Design review of an antibody Fv against Methylobacterium phasin

The site on Methylobacterium phasin posed a problem of mixed chemistry. Its helices carried many acidic side chains, interspersed with basic ones and a few hydrophobic patches, so a binder had to cover the surface while compensating charged groups for the water they lost.

Target sequence: MSTNSGPEAANDTRESAEKGIETARAAFSNLLSTARKVAEAVQTSTNTSQSTAGTAVNRGFDYAEQHIAATLDLAHKMVHAKDAKEAIGLQGEYMRSQIETLQAQAKELASLKPAPKG

Starting Fv: VH: QVQLVQSGAEVKKPGSSVKVSCKASGYTFSGYYISWVRQAPGQGLEWMGRIDASYDTTNYAQKFQGRVTITADKSTSTAYMELSSLRSEDTAVYYCARNLEYYSYYGAMAYWGQGTTVTVSS VL: QSVLTQPPSASGTPGQRVTISCSGSSSNLGFPGFNWYQQLPGTAPKLLIYDGNKRPRGVPDRFSGSKSGTSASLAISGLQSEDEADYYCAAWGYNTGRVVFGGGIKLTVL

Predicted structure:
């Protein structure tokens, strides 16, 4: 009995890996959505939704989503990498991009000002 | 300079098929997704599907599943979209578009062809 | 089914800041962020904003994007007559692995 190997089997493996990555994305998205709802409830009960602290928390959820998305996009790219050299290159580009993103996020967060006394 | 050049306008009868080409240049064709988006007269944009030009894997919008076939020819750096069982509602401008970045799965469509008008009339 | 809803039109005068909205029907939209496309009459769409707030090379910084939950906004400051166009939001539907476009909004510059 001969086995089917080669391009068709490799494509099936890639499709399975991509489904797994998308399942992980859905789980992270649901977790973040739940965490946002909890944070909104706390902010409403403490009347802090428009405060500097409340704004920073909301920005934190957006930042987390951005980093998770970039990580999952790298995972998809790694599935398509043809060899170890390309895979290492993709990881290097990811690291540079994430450092730039973190720097921009730190600057944005540092620019938040406390609400002036009324 | 990334360019996507599409085939010319087509007039088709209901029940027939149309195949639109998208010739890519200015980059390495493998390693990028090519999407197809259409726009009926006076209407909005509608995503039809895409192809991974490296491995010929496709992903189609549910509405077009079973009617659309997206292919790629690496030797000519050309993507194709074929839509079968044409109806008058398929009258539209059809665009091809390449994702912004190499293998960006969630990537935005950054480079667009000029569009191909397909008219379906009896 | 995932749906992106945009108002059919908006208007502004030169120099104003206008905000164009996009509302998602499901928490499964807008990951990793919303994309925005400008379509001038008779032309192909042009990418303005990707991943919620990033601008591709060549797009002026007077265009900005933001997101709140499943809703997104495109802000245009210093409005110019050349900004009169149709604007589309788009998002990745993570449960479906497919792109969803909003219905588009016609911006008129008075």
């Amino acid at each position: 009995m001969s086995t089917n190997s080669g391009p068709e089997a490799a494509n099936d493996t890639r499709e399975s890996a991509e489904k797994g990555i998308e399942t992980a994305r859905a789980a992270f998205s649901n977790l973040l959505s739940t965490a946002r709802k909890v944070a909104e409830a706390v902010q409403t009960s403490t009347n802090t939704s428009q405060s500097t602290a409340g704004t920073a928390v909301n920005r934190g959820f957006d930042y987390a989503e951005q980093h998770i998305a970039a990580t999952l996009d790298l995972a998809h790219k790694m599935v398509h990498a043809k060899d170890a050299k390309e895979a290492i290159g993709l990881q290097g580009e990811y690291m540079r991009s994430q450092i730039e993103t973190l720097q921009a996020q730190a600057k944005e967060l540092a620019s938040l000002k406390p609400a002036p006394k009324g | 300079q990334v360019q996507l050049v599409q085939s010319g306008a087509e007039v088709k009868k209901p029940g027939s098929s149309v195949k639109v080409s998208c010739k890519a240049s200015g980059y390495t064709f493998s390693g990028y997704y090519i999407s197809w988006v259409r726009q009926a007269p006076g209407q909005g944009l509608e995503w039809m599907g895409r192809i991974d030009a490296s491995y010929d894997t496709t992903n189609y919008a549910q509405k077009f599943q079973g009617r659309v076939t997206i292919t790629a020819d690496k030797s000519t750096s050309t993507a194709y979209m074929e839509l079968s069982s044409l109806r008058s509602e398929d009258t539209a401008v059809y665009y091809c578009a390449r994702n912004l970045e190499y293998y960006s799965y969630y990537g935005a469509m950054a480079y667009w062809g000029q569009g191909t008008t397909v008219t379906v009339s009896s | 089914q995932s749906v992106l809803t945009q108002p059919p039109s908006a208007s502004g005068t030169p120099g104003q800041r206008v905000t164009i909205s996009c509302s998602g029907s499901s928490s499964n939209l807008g990951f990793p962020g919303f994309n925005w496309y400008q379509q001038l009459p008779g032309t192909a769409p042009k990418l303005l904003i990707y991943d919620g707030n990033k601008r591709p090379r060549g797009v002026p910084d007077r265009f900005s994007g933001s997101k709140s939950g499943t809703s997104a906004s495109l802000a245009i400051s210093g409005l110019q007559s050349e900004d009169e166009a149709d604007y589309y939001c788009a998002a990745w539907g993570y449960n479906t692995g497919r792109v969803v476009f909003g219905g588009g909004i016609k911006l008129t510059v008075l």

All structures and changes in binding described here were predicted, not measured. Numbering is sequential along each chain and follows no antibody scheme.

Mutant 1. Heavy-chain Y105N and Y106I together greatly worsened predicted binding relative to the starting design. Both CDR-H3 tyrosines had packed against target E22 and H76, and Y106 had also hydrogen-bonded to E22 and lain against R25, L72 and D73. The mutant could not be placed reliably, possibly for lack of that aromatic surface. The starting design remained the current lead.

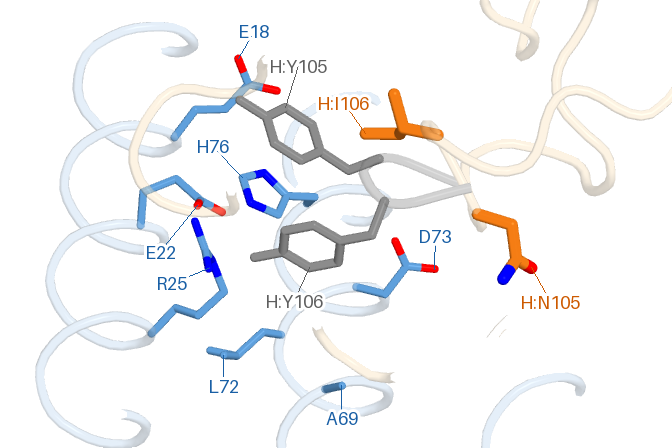
Heavy-chain Y105N and Y106I overlaid on the earlier pose near target E22, D73 and H76, with old side chains gray, new ones orange and target residues blue. The close-ups each come from a single predicted structure, whose polar contacts are dashed; the description keeps to bonds found in a majority of the models.

Mutant 2. For heavy-chain Y102K with light-chain S26G, predicted affinity rose far above that of the current lead. The lysine replaced a hydrogen bond to target E86 with a salt bridge, and neighboring heavy-chain Y103 gained packing and a hydrogen bond with the same glutamate. Light-chain position 26 had no steady contact either way, so charge pairing was the likelier cause, though it was not isolated. Both changes were carried forward.

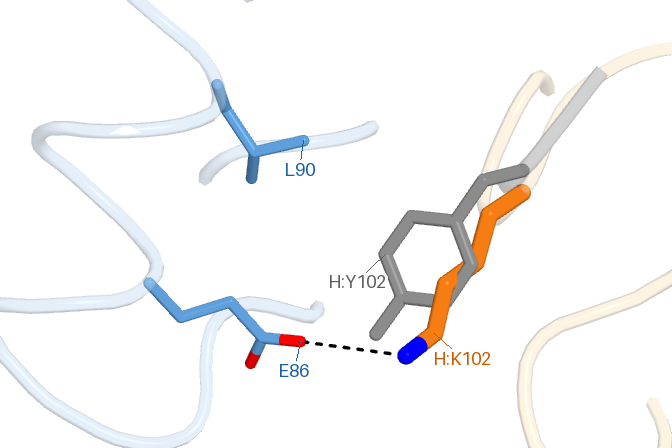
Heavy-chain Y102K with target E86 and L90.

Mutant 3. The mutant with heavy-chain Y103E and Y106V was predicted to bind far less favorably than the current lead. Y103 had rested against target K77, H80, E86 and L90, while Y106 had spanned E22 and L72. No dependable pose emerged. Removing both rings and bringing an acid toward E86 could each have contributed.

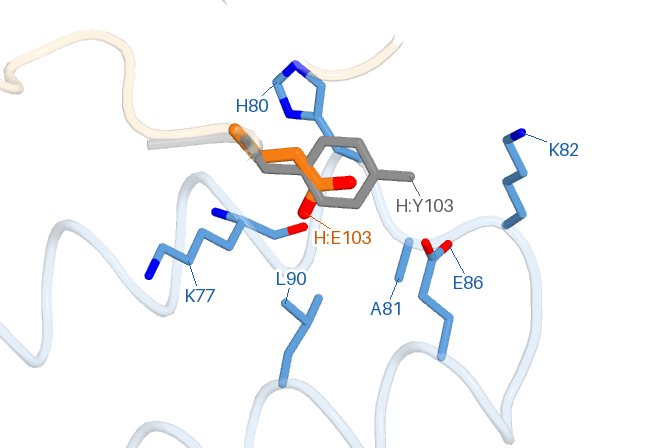
Heavy-chain Y103E overlaid on the earlier pose near target K77, H80, E86 and L90.

Mutant 4. The computed effect of heavy-chain K102Y and A108P with light-chain N53Y was strongly unfavorable. The restored tyrosine only grazed target K77 and E86, and both the salt bridge and heavy-chain Y103's hold on E86 disappeared. Heavy-chain P108 made no steady contact, and light-chain Y53 merely brushed target T101. This supported a role for the lysine without clearing the other changes.

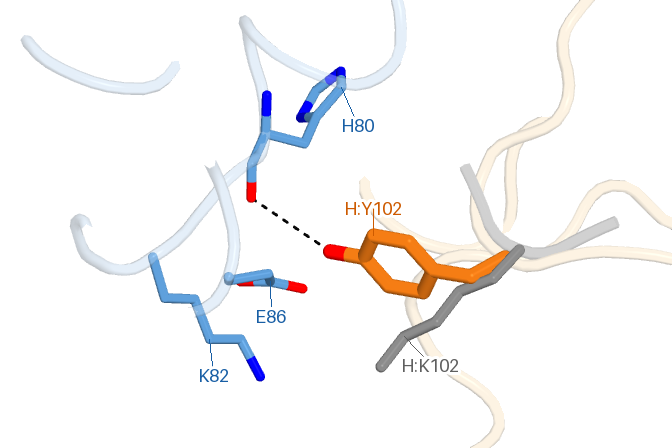
Heavy-chain K102Y with target H80, K82 and E86.

Mutant 5. Heavy-chain Y103V alone sharply weakened modelled binding. Valine still packed against target K77 and H80 but lost E86 and L90. The pose shifted, breaking the salt bridges from heavy-chain E101 to target K77 and from heavy-chain K102 to target E86, and new contacts elsewhere did not compensate. The position apparently needed tyrosine's reach and perhaps its hydroxyl.

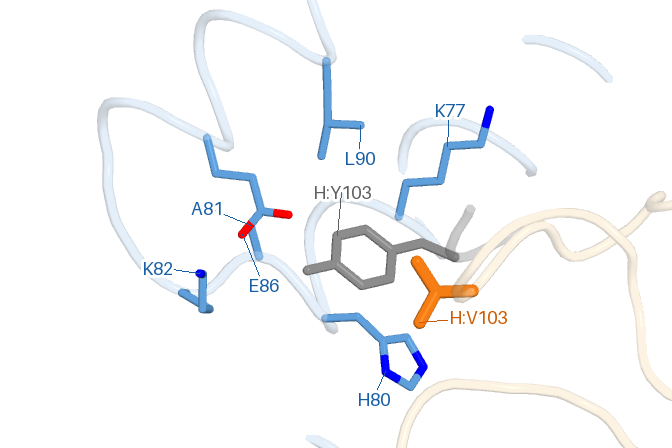
Heavy-chain Y103V with target K77, H80, E86 and L90.

Mutant 6. With heavy-chain G31R and light-chain G52N and Y94I, predicted affinity improved on the current lead. The arginine formed a salt bridge to target E86, where glycine had offered no steady contact. Light-chain N52 came into faint contact with target Q66, and I94 traded the tyrosine's packing on target A26 for glancing contact with R25 and S29. The added charge pair was a plausible but unisolated cause, and all three changes were kept.

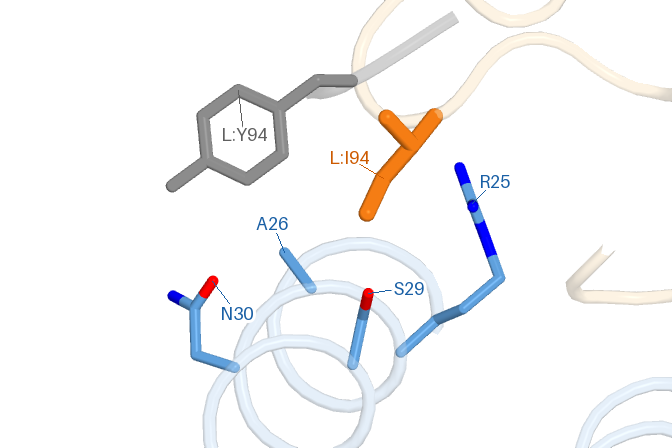
Light-chain Y94I with target R25, A26, S29 and N30.

Mutant 7. Heavy-chain S104H was computed to bind far less favorably than the current lead. Serine had hydrogen-bonded to target D73, whereas histidine found no lasting partner. The pose moved, and heavy-chain Y103 lost target E86, suggesting that the ring did not fit where the small hydroxyl had.

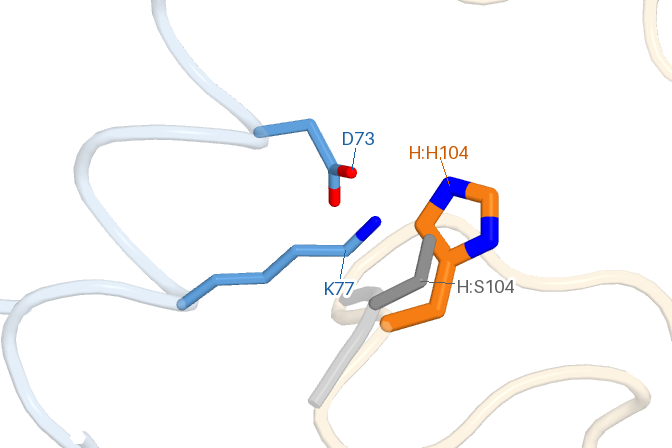
Heavy-chain S104H with target D73 and K77.

Mutant 8. Heavy-chain D52H with S104G had a very unfavorable predicted effect. D52, in CDR-H2, had hydrogen-bonded to target H80 despite sitting near the like charge of E18, and S104 had bonded to D73. The mutant had no reliable pose, so any relief of repulsion was presumably outweighed by losing those side chains.

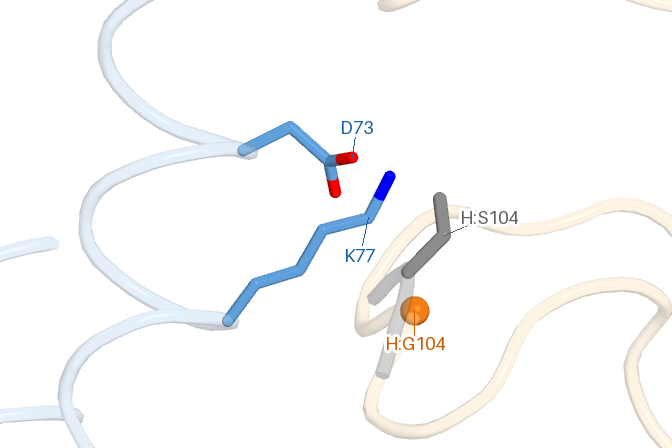
Heavy-chain S104G with target D73 and K77.

Mutant 9. Heavy-chain Y103H with light-chain F31I and W92T greatly worsened computed binding. F31, in CDR-L1, had nestled among target R25, F28, S29, E65, I68 and A69, while W92 had only skimmed E22 and R25. With three large aromatic residues replaced and the pose uncertain, the loss could not be apportioned.

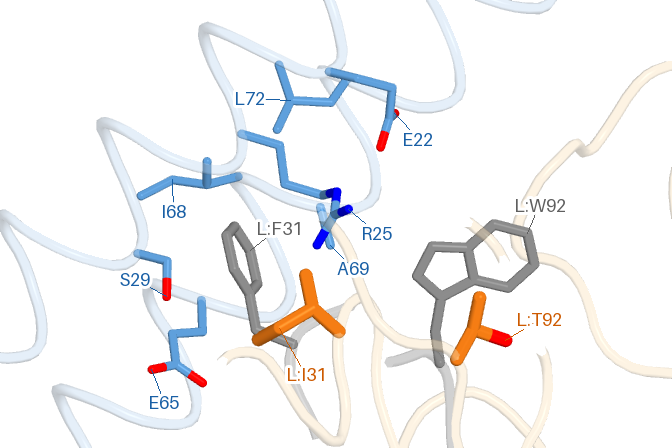
Light-chain F31I and W92T overlaid on the earlier pose near target E22, R25, I68 and A69.

Mutant 10. For light-chain P32S, expected affinity fell far below that of the current lead. Proline had packed against target A69, and the serine mutant could not be confidently positioned. The nonpolar ring probably suited the alanine and may also have braced the loop carrying light-chain F31.

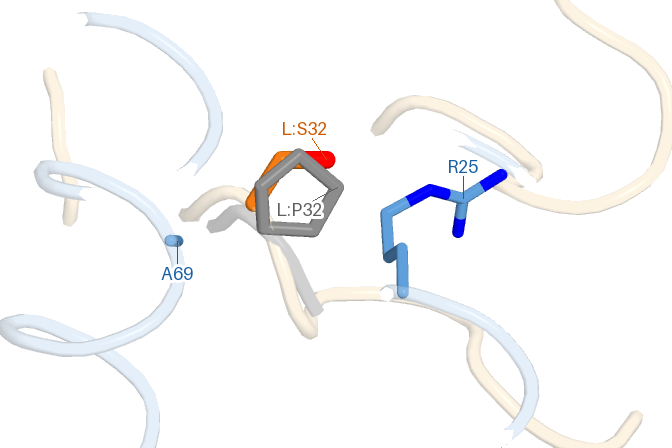
Light-chain P32S overlaid on the earlier pose near target R25 and A69.

Mutant 11. The light-chain K54L mutant was predicted to bind more favorably than the current lead. This CDR-L2 lysine had hydrogen-bonded to target S97 and T101 and packed against T101, whereas leucine only brushed Q66, E100, T101 and A104. The contacts did not explain the gain. The change was carried forward.

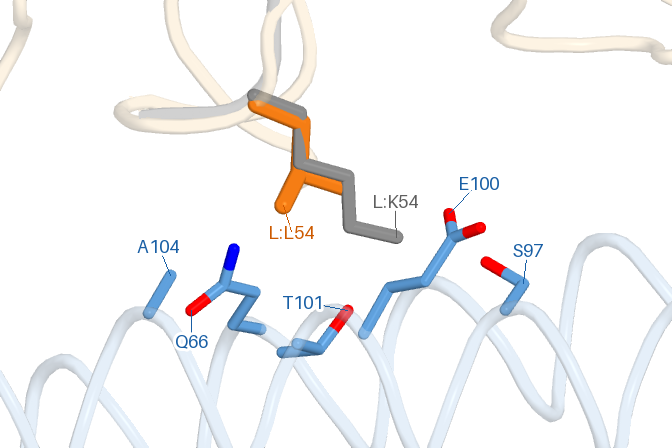
Light-chain K54L with target Q66, S97, E100, T101 and A104.

Mutant 12. The modelled effect of heavy-chain Y55H with T57E was strongly unfavorable. Y55 had lain against target R14 and H80, but histidine held neither, and position 57 made no steady contact before or after. As the pose shifted, heavy-chain D52 lost target H80 and light-chain F31 lost target F28. Either the lost packing or the extra negative charge could have been responsible.

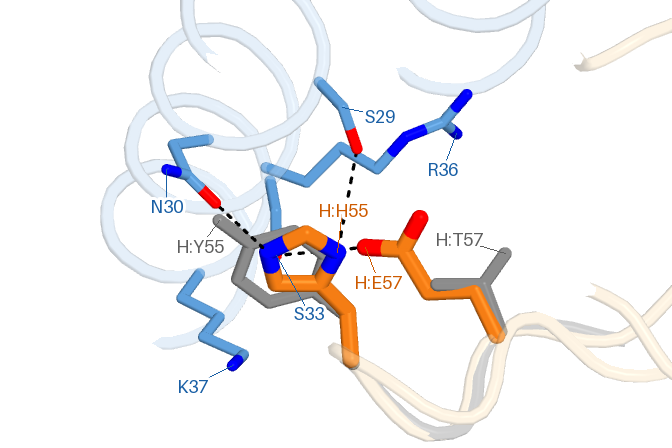
Heavy-chain Y55H and T57E near target S29, S33 and R36, with the earlier binder overlaid on the mutant's pose.

Mutant 13. Heavy-chain S104T severely weakened predicted binding. The Fv adopted a different pose, in which threonine lacked the bond to target D73 and only grazed S29 and S33. Since the hydroxyl was retained, the likely obstacle was the added methyl group.

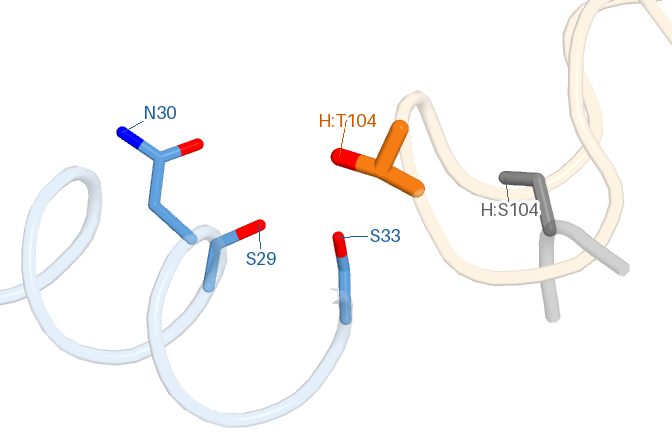
Heavy-chain S104T near target S29, N30 and S33, with the earlier binder overlaid on the mutant's pose.

Mutant 14. With light-chain N53Y alone, computed affinity declined from the current lead. In that lead, asparagine hydrogen-bonded to target Q66 and E108, while tyrosine kept only a faint touch on Q66. A compact amide seemed to suit these polar partners better than a bulky ring.

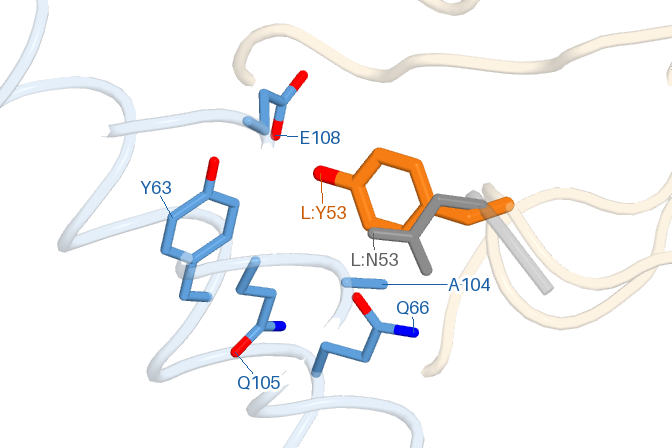
Light-chain N53Y with target Q66, Q105 and E108.

Mutant 15. The mutant with heavy-chain D52G and S104R and light-chain P32Q was predicted to bind far less favorably than the current lead. The changes removed side-chain hydrogen bonds to target H80 and D73, along with the proline that had rested against R25 and A69. No trustworthy pose remained to show which loss mattered most.

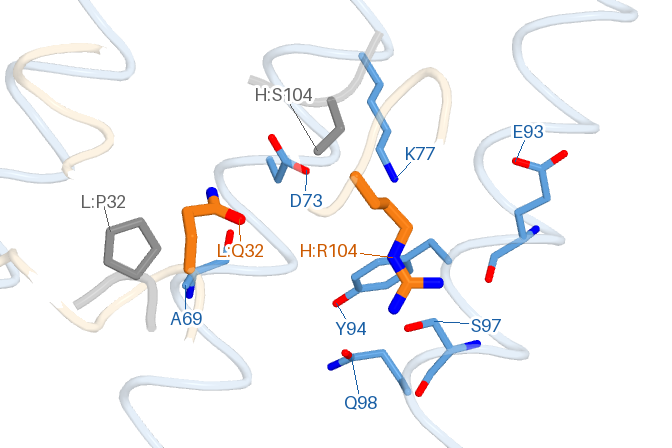
Heavy-chain S104R and light-chain P32Q overlaid on the earlier pose near target A69, D73 and K77.

Mutant 16. Heavy-chain R31N, E101W and S104N had a very unfavorable predicted effect. R31 and E101 had formed salt bridges with target E86 and K77, respectively, and S104 had bonded to D73. The pose was unresolved. Losing those pairings probably cost more than was saved by removing E101's negative charge near D73.

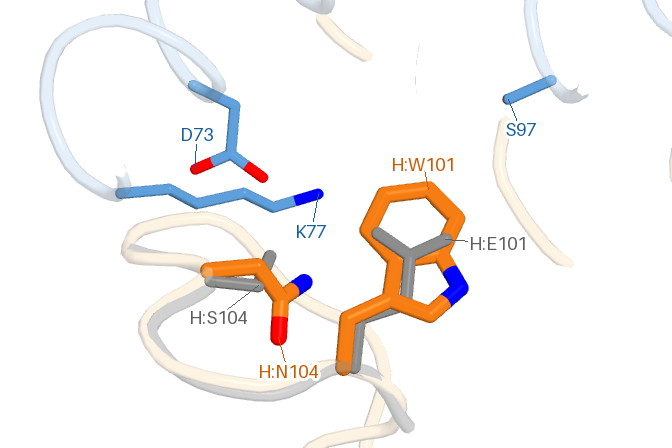
Heavy-chain E101W and S104N overlaid on the earlier pose near target D73, K77 and S97.

The best design overall was mutant 11, which carried heavy-chain G31R and Y102K with light-chain S26G, G52N, K54L and Y94I. It was predicted to bind far better than the starting design, and its interface was modelled with confidence.

Final Fv: VH: QVQLVQSGAEVKKPGSSVKVSCKASGYTFSRYYISWVRQAPGQGLEWMGRIDASYDTTNYAQKFQGRVTITADKSTSTAYMELSSLRSEDTAVYYCARNLEKYSYYGAMAYWGQGTTVTVSS VL: QSVLTQPPSASGTPGQRVTISCSGSGSNLGFPGFNWYQQLPGTAPKLLIYDNNLRPRGVPDRFSGSKSGTSASLAISGLQSEDEADYYCAAWGINTGRVVFGGGIKLTVL

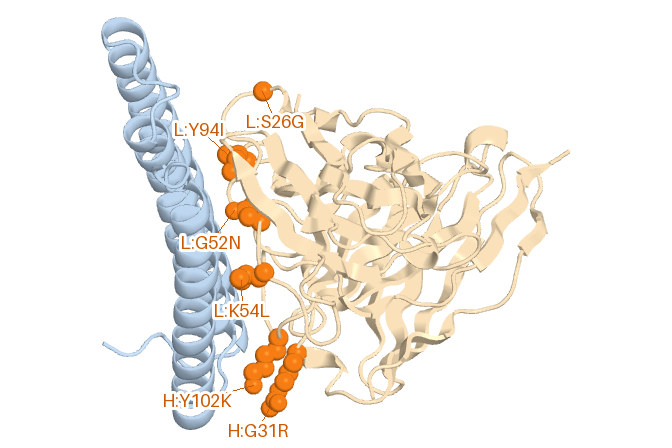
The whole final complex, with the target pale blue, the binder pale orange and side chains that differ from the start as orange spheres.

The predictions favored an interface carried by aromatic residues: heavy-chain Y103 across target K77, H80, E86 and L90, heavy-chain Y105 and Y106 around target E22 and H76, heavy-chain Y55 against target R14 and H80, and light-chain F31 near target I68 and A69. Of these, only Y103 was changed alone. Single changes also supported serine at heavy-chain 104 facing target D73, proline at light-chain 32, asparagine at light-chain 53, and leucine over lysine at light-chain 54.

Combined changes pointed to positive charge near target E86. In the final model, heavy-chain R31 held that salt bridge, while heavy-chain K102 packed against target L90. The predictions disfavored removing these charges, shrinking the contacting aromatics, replacing the CDR-L1 proline, or enlarging heavy-chain S104 by even a methyl group.